# Minibinder mutants against the bacterial bifunctional protein PyrR

Target, PyrR: MVLLGIPTRGVSLARRLATHIREYSGVDVAHGALDITLYRDDLMSKPPRPLEETEIPAGGIDDALVILVDDVLYSGRSVRSALDALRDVGRPRAVQLAVLVDRGHRELPVRADYVGKNVPTSRSESVHVQLREHDGHDGVVISR

Starting binder: EEEVPIKKLSKRHLVAYALAQALGVLSEDDEETEISVTYRDEDGNEYVITAVKDKNGDIRLKKITKRQ

Folding the sequences together gives this model.
Amino acid sequence: MVLLGIPTRGVSLARRLATHIREYSGVDVAHGALDITLYRDDLMSKPPRPLEETEIPAGGIDDALVILVDDVLYSGRSVRSALDALRDVGRPRAVQLAVLVDRGHRELPVRADYVGKNVPTSRSESVHVQLREHDGHDGVVISR
Amino acid sequence: EEEVPIKKLSKRHLVAYALAQALGVLSEDDEETEISVTYRDEDGNEYVITAVKDKNGDIRLKKITKRQ
Repeated sequence: MVLLGIPTRGVSLARRLATHIREYSGVDVAHGALDITLYRDDLMSKPPRPLEETEIPAGGIDDALVILVDDVLYSGRSVRSALDALRDVGRPRAVQLAVLVDRGHRELPVRADYVGKNVPTSRSESVHVQLREHDGHDGVVISR
Repeated sequence: EEEVPIKKLSKRHLVAYALAQALGVLSEDDEETEISVTYRDEDGNEYVITAVKDKNGDIRLKKITKRQ
């Protein structure tokens, strides 16, 4: 089992999940990061994002259960980009998706296998997961 | 709906519980709250992981239920 966070907040979330598992069970779960910037289908139509590095645990991902970790599931397009990026990293046995928040409004046939909270939203609302590592505090904010 | 024994959690149940703990850290914590996280296994069975966050912000696993 390998946890791969989708940058930016998914990486910190994957690290938090691994810490919680170790603290509760004593089991060490490998974790890393999967940069999706070069696999986004809107790369040229949005402001450029800084590249963040893919960080794969020493054991690799071949024949492993990979769990992609993201903060918010919306259209599903970032997940599709992550699946494309995985093809360049290795050949996992299976891939699952864990999200803290599912806000609905899918544009692709993508679902999460682990859902923290389902938050019904309108398309005009934004959902922001705030993490102390990045935002100075922990929280979830819905803005109009 | 069927309870799953807490003593022998699978790695997938541990991920689901860790997600509940991560969500609990993000919530406002002036009152005791329940946190429920859904998980689906490879066979399509659904589970609900229920944790409780107390007034001190401490999170404990309450139960795991299987929905089919």

None of these binders was made or assayed, so all structures and binding effects are predictions.

## 1. Leu14Ile/Tyr17Leu/Ala18Pro

All three swaps fell in the binder's first helix. Leu14 had contacted target Ile21, Tyr24 and Ser25, Tyr17 target Tyr24, and Ala18 target Leu17 and Ile21. Predicted affinity fell sharply, and no reliable complex emerged. Proline lacks the amide hydrogen needed within a helix, making it a plausible but unisolated cause.

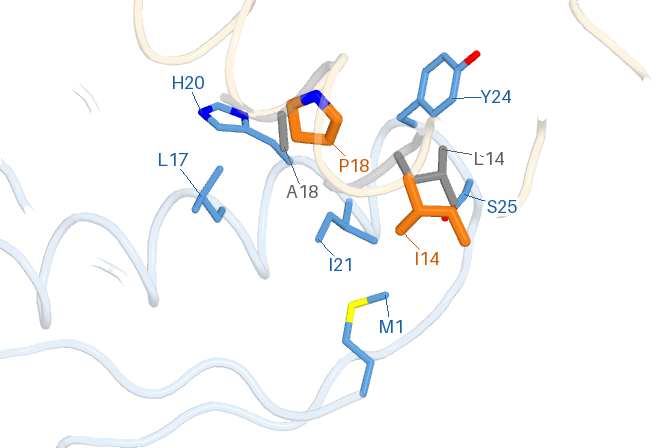
Ala18Pro and Leu14Ile near target Leu17, Ile21 and Tyr24, with old side chains gray, new ones orange and target residues blue. Only one of the repeated predictions is pictured each time, with dashes for its possible hydrogen bonds; only those that persist from model to model count as bonds in the text.

## 2. Leu14Ile

This mutant changed only binder Leu14, which lay against target Ile21, Tyr24 and Ser25. Computed binding went down. Isoleucine kept the same partners, so the contacts did not explain the loss, although β-branched residues generally suit helices less well.

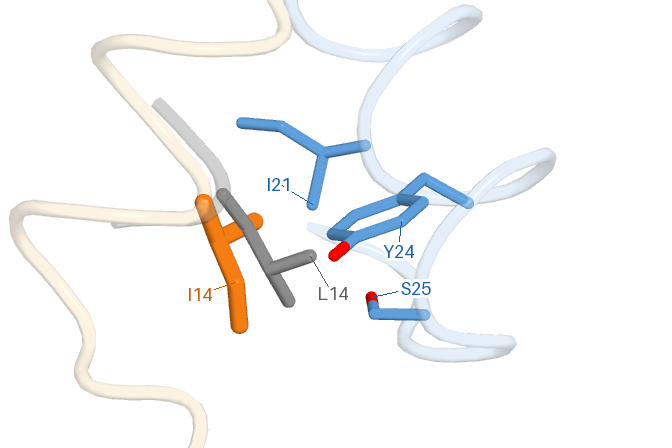
Leu14Ile beside target Ile21, Tyr24 and Ser25.

## 3. Leu19Thr

Leu19, in the binder's first helix, sat among target Leu17, Val99, Leu100, Tyr114, Val115 and Gly116. The swap was expected to reduce affinity. Threonine only grazed this site, and binder Leu23 and Leu26 lost contact with target Leu100. The shorter, more polar side chain probably underfilled a largely hydrophobic pocket.

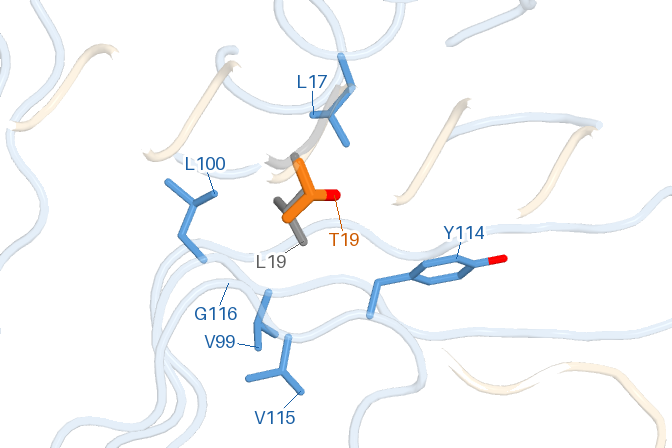
Leu19Thr among target Leu17, Val99, Leu100 and Tyr114.

## 4. Leu23Tyr

One helical turn further on, binder Leu23 touched target Leu100 and Gly116. Predicted affinity was essentially unchanged, and the starting design remained the current lead. Tyrosine met target Leu100 and Lys117, suggesting room for a ring here.

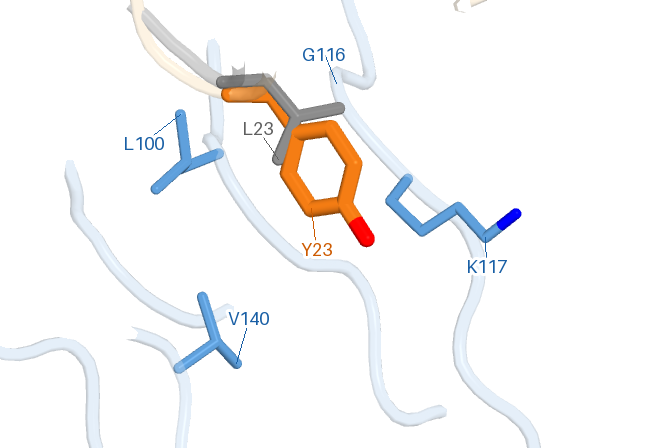
Leu23Tyr near target Leu100, Gly116 and Lys117.

## 5. Leu23Glu

An acidic residue replaced the same binder leucine, next to target Leu100 and Gly116. Computed binding held steady, and the swap was not retained. Glutamate merely brushed those residues and target Lys117, so hydrophobic contact at position 23 appeared to contribute little.

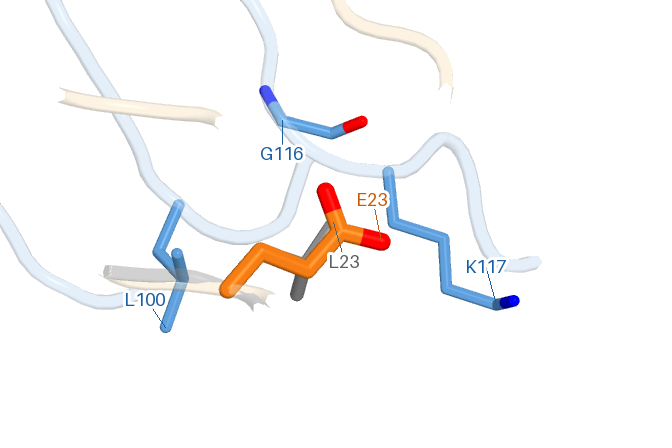
Leu23Glu near target Leu100, Gly116 and Lys117.

## 6. Leu26Trp

Leu26, late in the binder's first helix, rested on target Leu100, Asp138, Gly139 and Val140. With tryptophan, predicted affinity dropped steeply. The ring kept those partners, reached target Leu131 and hydrogen-bonded to the Gly139 backbone, while binder Leu19 lost target Val99. The added contacts did not explain the drop; the extra bulk may have disturbed the seating of the helix.

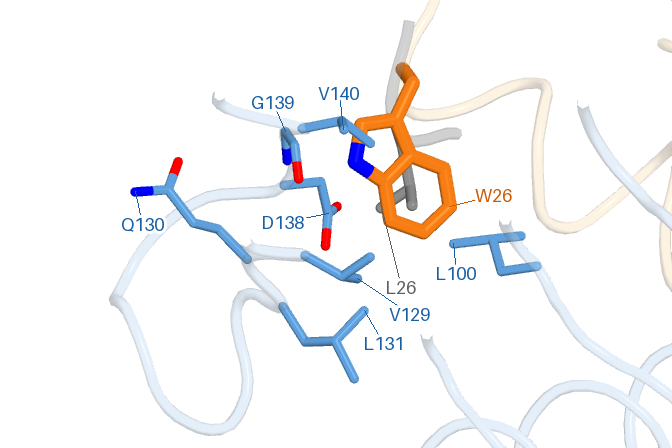
Leu26Trp beside target Leu100, Leu131, Asp138, Gly139 and Val140.

## 7. Val25Leu/Leu26Tyr/Arg40Lys

Binder Val25 had skimmed target Arg16 and Asp138, and Leu26 had occupied the site by target Leu100 and Gly139. Arg40, on the binder's first strand, lay against target Arg111 and shared a backbone hydrogen bond with Asp113. Computed binding went far down, with no dependable placement of the binder. Tyrosine at 26 may have been too bulky, like tryptophan, but the swaps were not separated.

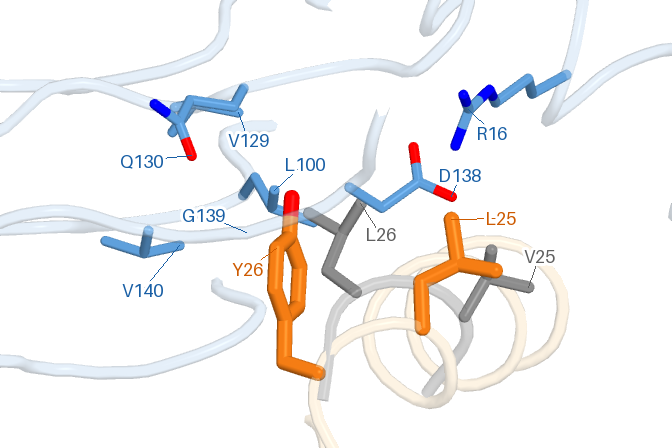
Leu26Tyr and Val25Leu near target Arg16, Leu100 and Asp138.

## 8. Ile6Leu/Leu9Ser/Leu23Arg

In the binder's opening loop, Leu9 touched target Tyr24 and Ile6 approached it loosely; Leu23 contacted target Leu100 and Gly116. The combination was expected to reduce affinity greatly and gave no trustworthy complex. Loss of hydrophobic cover on target Tyr24, or a positive charge near target Lys117, could have contributed.

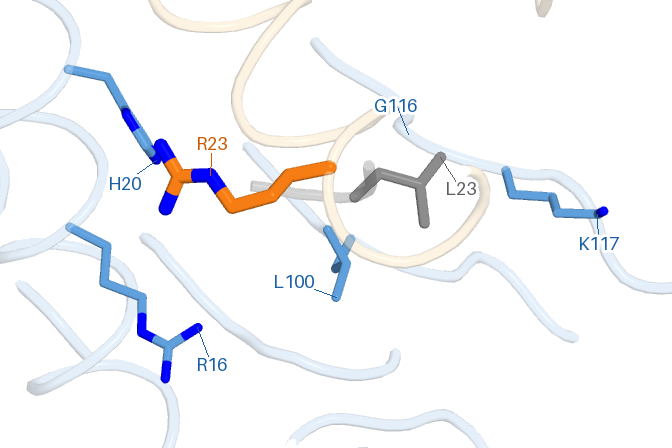
Leu23Arg, overlaid on the earlier design's pose, near target Leu100, Gly116 and Lys117.

## 9. Leu9Tyr/Leu14Pro/Leu23Phe

Binder Leu9 and Leu14 both adjoined target Tyr24, with Leu14 also meeting Ile21 and Ser25, while binder Leu23 faced target Leu100 and Gly116. Predicted affinity fell heavily, and the binding mode was uncertain. Because position 23 had tolerated a ring, suspicion rested more on the other swaps, particularly the helical proline.

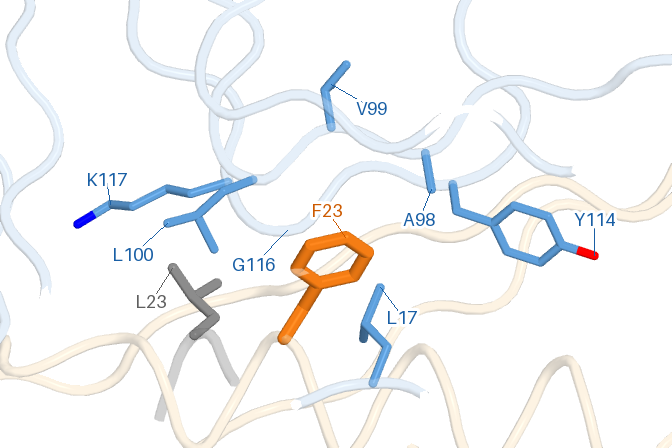
Leu23Phe near target Leu100, Gly116 and Lys117.

## 10. Leu14Ile/Ala22Ile/Val25Glu

Binder Leu14 contacted target Ile21, Tyr24 and Ser25. Further along the helix, Ala22 made only glancing contact with target Leu17, His20 and Leu100, as did Val25 with target Arg16 and Asp138. Predicted affinity rose, and this mutant became the current lead.

Binder Ile14 kept the same partners, Ile22 settled against target Leu13, Arg16 and Leu17, and Glu25 formed a salt bridge with target Arg16 and a hydrogen bond to His20. Since Leu14Ile alone had been unfavorable, the gain probably came from better filling at 22, charge pairing at 25, or both.

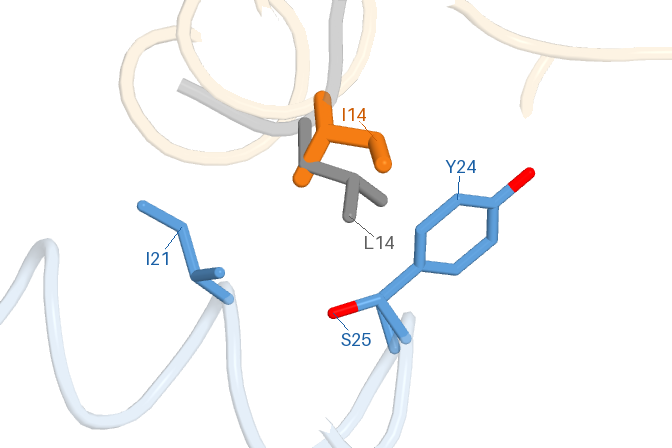
Leu14Ile against target Ile21, Tyr24 and Ser25.

## 11. Leu19His/Glu25Leu/Leu26Trp

In the current lead, Leu19 filled the pocket by target Leu17 and Tyr114, Glu25 bonded to target Arg16 and His20, and Leu26 touched target Leu100, Asp138 and Gly139. Computed binding went down substantially. His19 hydrogen-bonded to the target Val99 backbone but lost Leu17 and Leu100, Leu25 gave up the polar bonds, and Trp26 extended to target Val129 and Leu131. Each was a plausible liability, and Leu26Trp had already been costly alone.

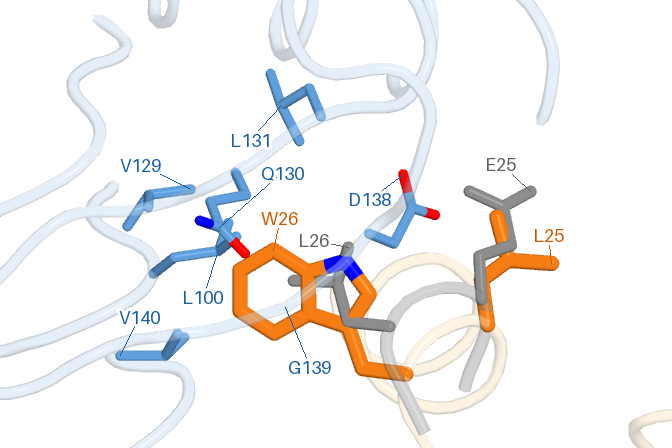
Leu26Trp and Glu25Leu near target Leu100, Val129, Leu131 and Asp138.

## 12. Ile22Met

Binder Ile22 lay against target Leu13, Arg16 and Leu17. Methionine was expected to reduce affinity. It retained target Leu13 and Arg16, but both it and binder Leu19 lost Leu17. A compact, branched side chain apparently fitted this patch better than a flexible, linear one.

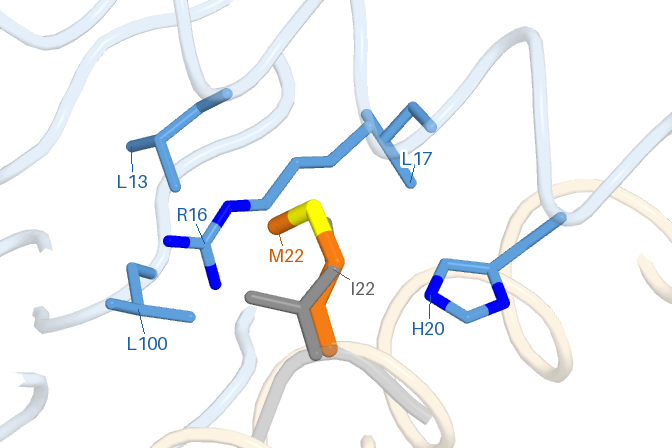
Ile22Met beside target Leu13, Arg16 and Leu17.

## 13. Ile14Gly/Gln21Glu/Leu26Glu

Binder Ile14 touched target Ile21, Tyr24 and Ser25, Gln21 hydrogen-bonded to target His20, and Leu26 met target Leu100, Asp138 and Gly139. A large fall in predicted affinity followed, without a credible bound arrangement. Glycine removed a hydrophobic side chain and Glu26 would bring like charge toward target Asp138; either could have mattered.

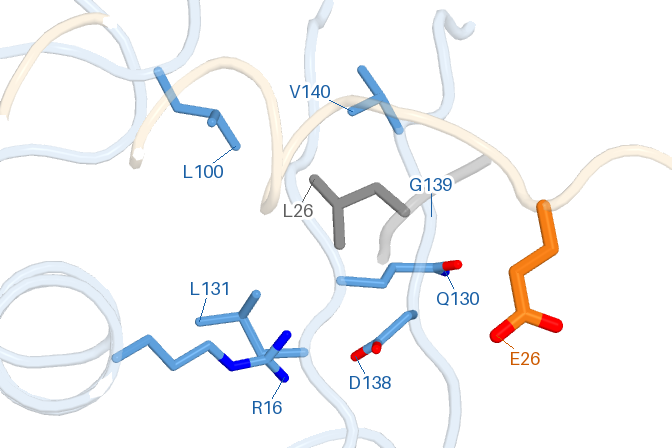
Leu26Glu, superimposed on the earlier design's pose, near target Leu100, Asp138 and Gly139.

## 14. Arg12Phe/Ile22Trp/Arg40Trp

Aromatic residues replaced binder Arg12, which touched target Tyr114; Ile22, beside target Leu13, Arg16 and Leu17; and Arg40, beside target Arg111 and Asp113. Computed binding dropped markedly, and the complex could not be modelled reliably. Crowding was possible, but no single swap could be blamed.

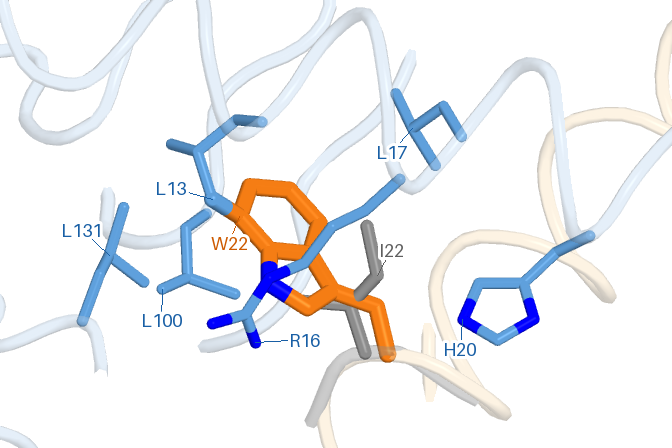
Ile22Trp near target Leu13, Arg16, Leu17 and His20.

## 15. Arg12Met/Leu19Val/Glu25Arg

Binder Arg12 and Leu19 both contacted target Tyr114, with Leu19 also reaching Leu17, Leu100, Val115 and Gly116. Binder Glu25 paired with target Arg16 and His20. Together, the swaps were expected to reduce affinity severely. Met12 still met target Tyr114, Val19 hardly reached the pocket walls, and Arg25 touched target His20 but lost the salt bridge. An underfilled pocket and the charge reversal were likely contributors.

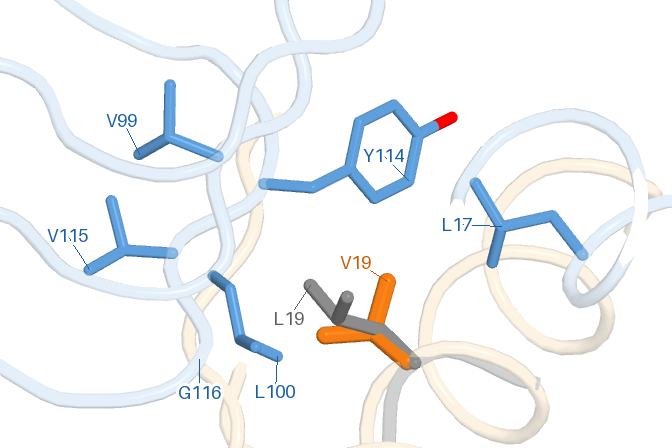
Leu19Val among target Leu17, Leu100, Tyr114 and Gly116.

## 16. Leu19Tyr

Tyrosine replaced binder Leu19 in the pocket lined by target Leu17, Leu100 and Tyr114 through Gly116. Predicted affinity fell a long way. The ring reached target Ala98 and hydrogen-bonded to the backbones of Val99 and Leu100, but lost contact with the Tyr114 loop. Binder Ile22 also lost target Leu13. Taken with the threonine, valine and histidine mutants, this suggested a pocket matched to leucine in both size and hydrophobicity.

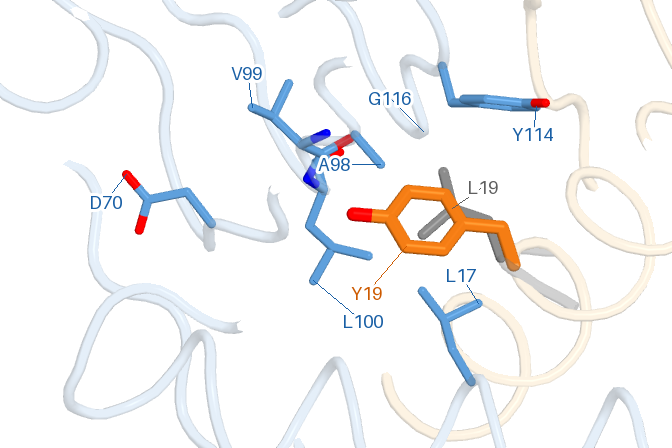
Leu19Tyr among target Leu17, Ala98, Val99 and Leu100.

## 17. Thr38Ser

Thr38, on the binder's first strand, shared a backbone hydrogen bond with target Val115. Computed binding stayed about level, and the current lead was kept. Serine preserved the bond, as expected for a main-chain interaction.

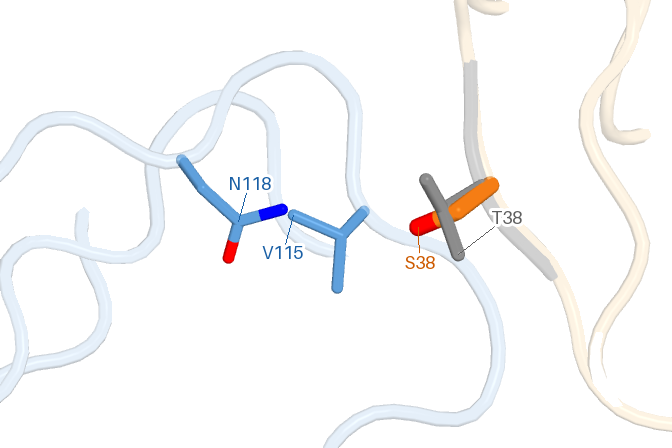
Thr38Ser beside target Val115 and Asn118.

## 18. Arg12Ser

Arg12, early in the binder's first helix, leaned on target Tyr114; the hydrogen bond it made to target Gln96 in the starting design was absent in the current lead. The swap was expected to enhance affinity, and the mutant took over as the current lead. Serine hydrogen-bonded to target Tyr114, binder Ala16 gained contact with that residue, and binder Ile22 reached target His20. A small polar side chain may have let the helix settle more favorably.

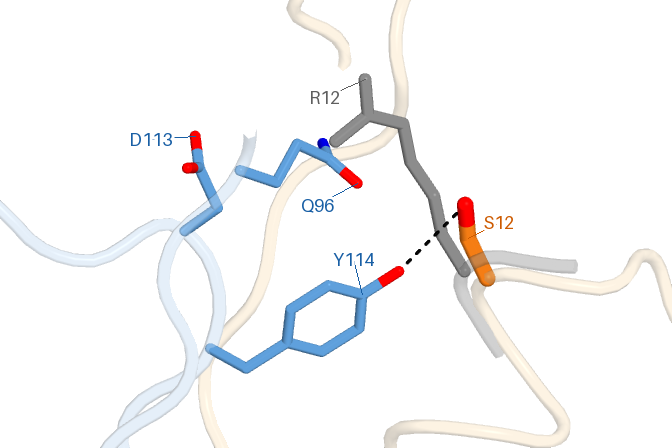
Arg12Ser near target Gln96, Asp113 and Tyr114.

## 19. Gln21Met/Thr38Ser/Ile49Arg

Binder Gln21 touched target His20, Thr38 bonded through its backbone to target Val115, and Ile49, on the second strand, had no consistent partner. Computed binding went down. Met21 and Ser38 preserved their contacts and Arg49 hydrogen-bonded to target Tyr24, but binder Ser12 lost its hydrogen bond to target Tyr114, and Ala16 its contact there. Thr38Ser had been neutral alone, which pointed toward one or both of the other swaps.

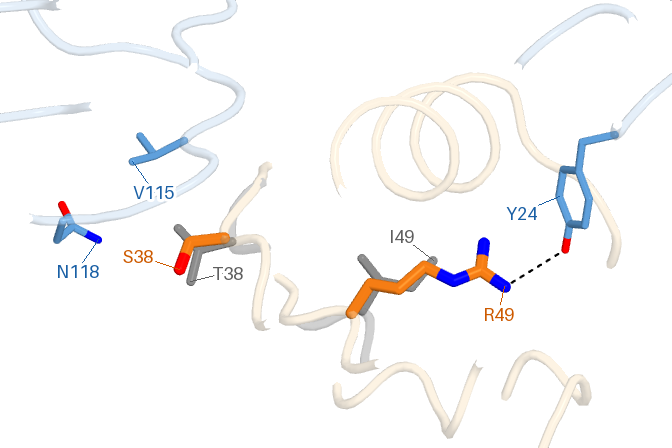
Thr38Ser and Ile49Arg with target Tyr24, Val115 and Asn118.

## The final design and what PyrR favors

The best design was mutant 18, carrying Arg12Ser/Leu14Ile/Ala22Ile/Val25Glu. Its predicted affinity was far above that of the starting binder, and its interface was modelled with confidence.

Final binder: EEEVPIKKLSKSHIVAYALAQILGELSEDDEETEISVTYRDEDGNEYVITAVKDKNGDIRLKKITKRQ

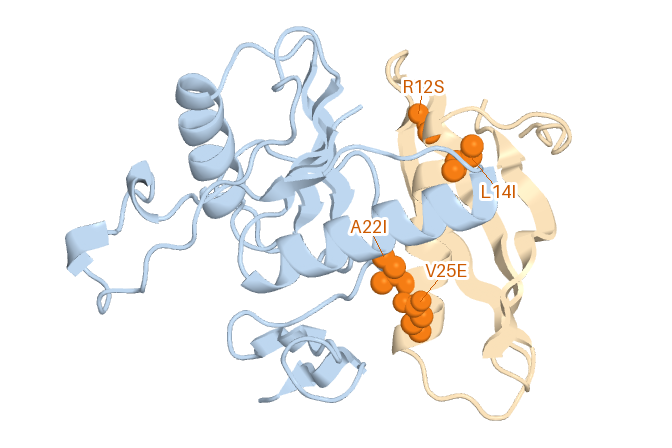
The final complex, with the target pale blue, the binder pale orange and side chains that differ from the start as orange spheres.

The predictions favored an intact binder helix with closely fitted aliphatic side chains: leucine at 19 between target Leu17, Leu100 and Tyr114, isoleucine at 22 against target Leu13, Arg16 and Leu17, and leucine at 26 by target Leu100 and Gly139. Position 14 faced target Ile21 and Tyr24, where leucine outperformed isoleucine in the only direct comparison. Among polar residues, serine at 12 suited target Tyr114, and glutamate at 25 complemented target Arg16 and His20, although its effect was never isolated.

Binder residues 38 and 40 extended the modelled interface through backbone bonds to target Val115 and Asp113, while binder Arg40 and Glu42 formed salt bridges with target Asp113 and Arg93, respectively. Position 23 accepted tyrosine or glutamate, and position 38 serine.

The predictions argued against shrinking or enlarging binder residue 19, methionine at 22 and tryptophan at 26, even where a larger residue added hydrogen bonds. On evidence from combined swaps only, they also disfavored proline or glycine in the helix and loss of the acidic side chain at 25.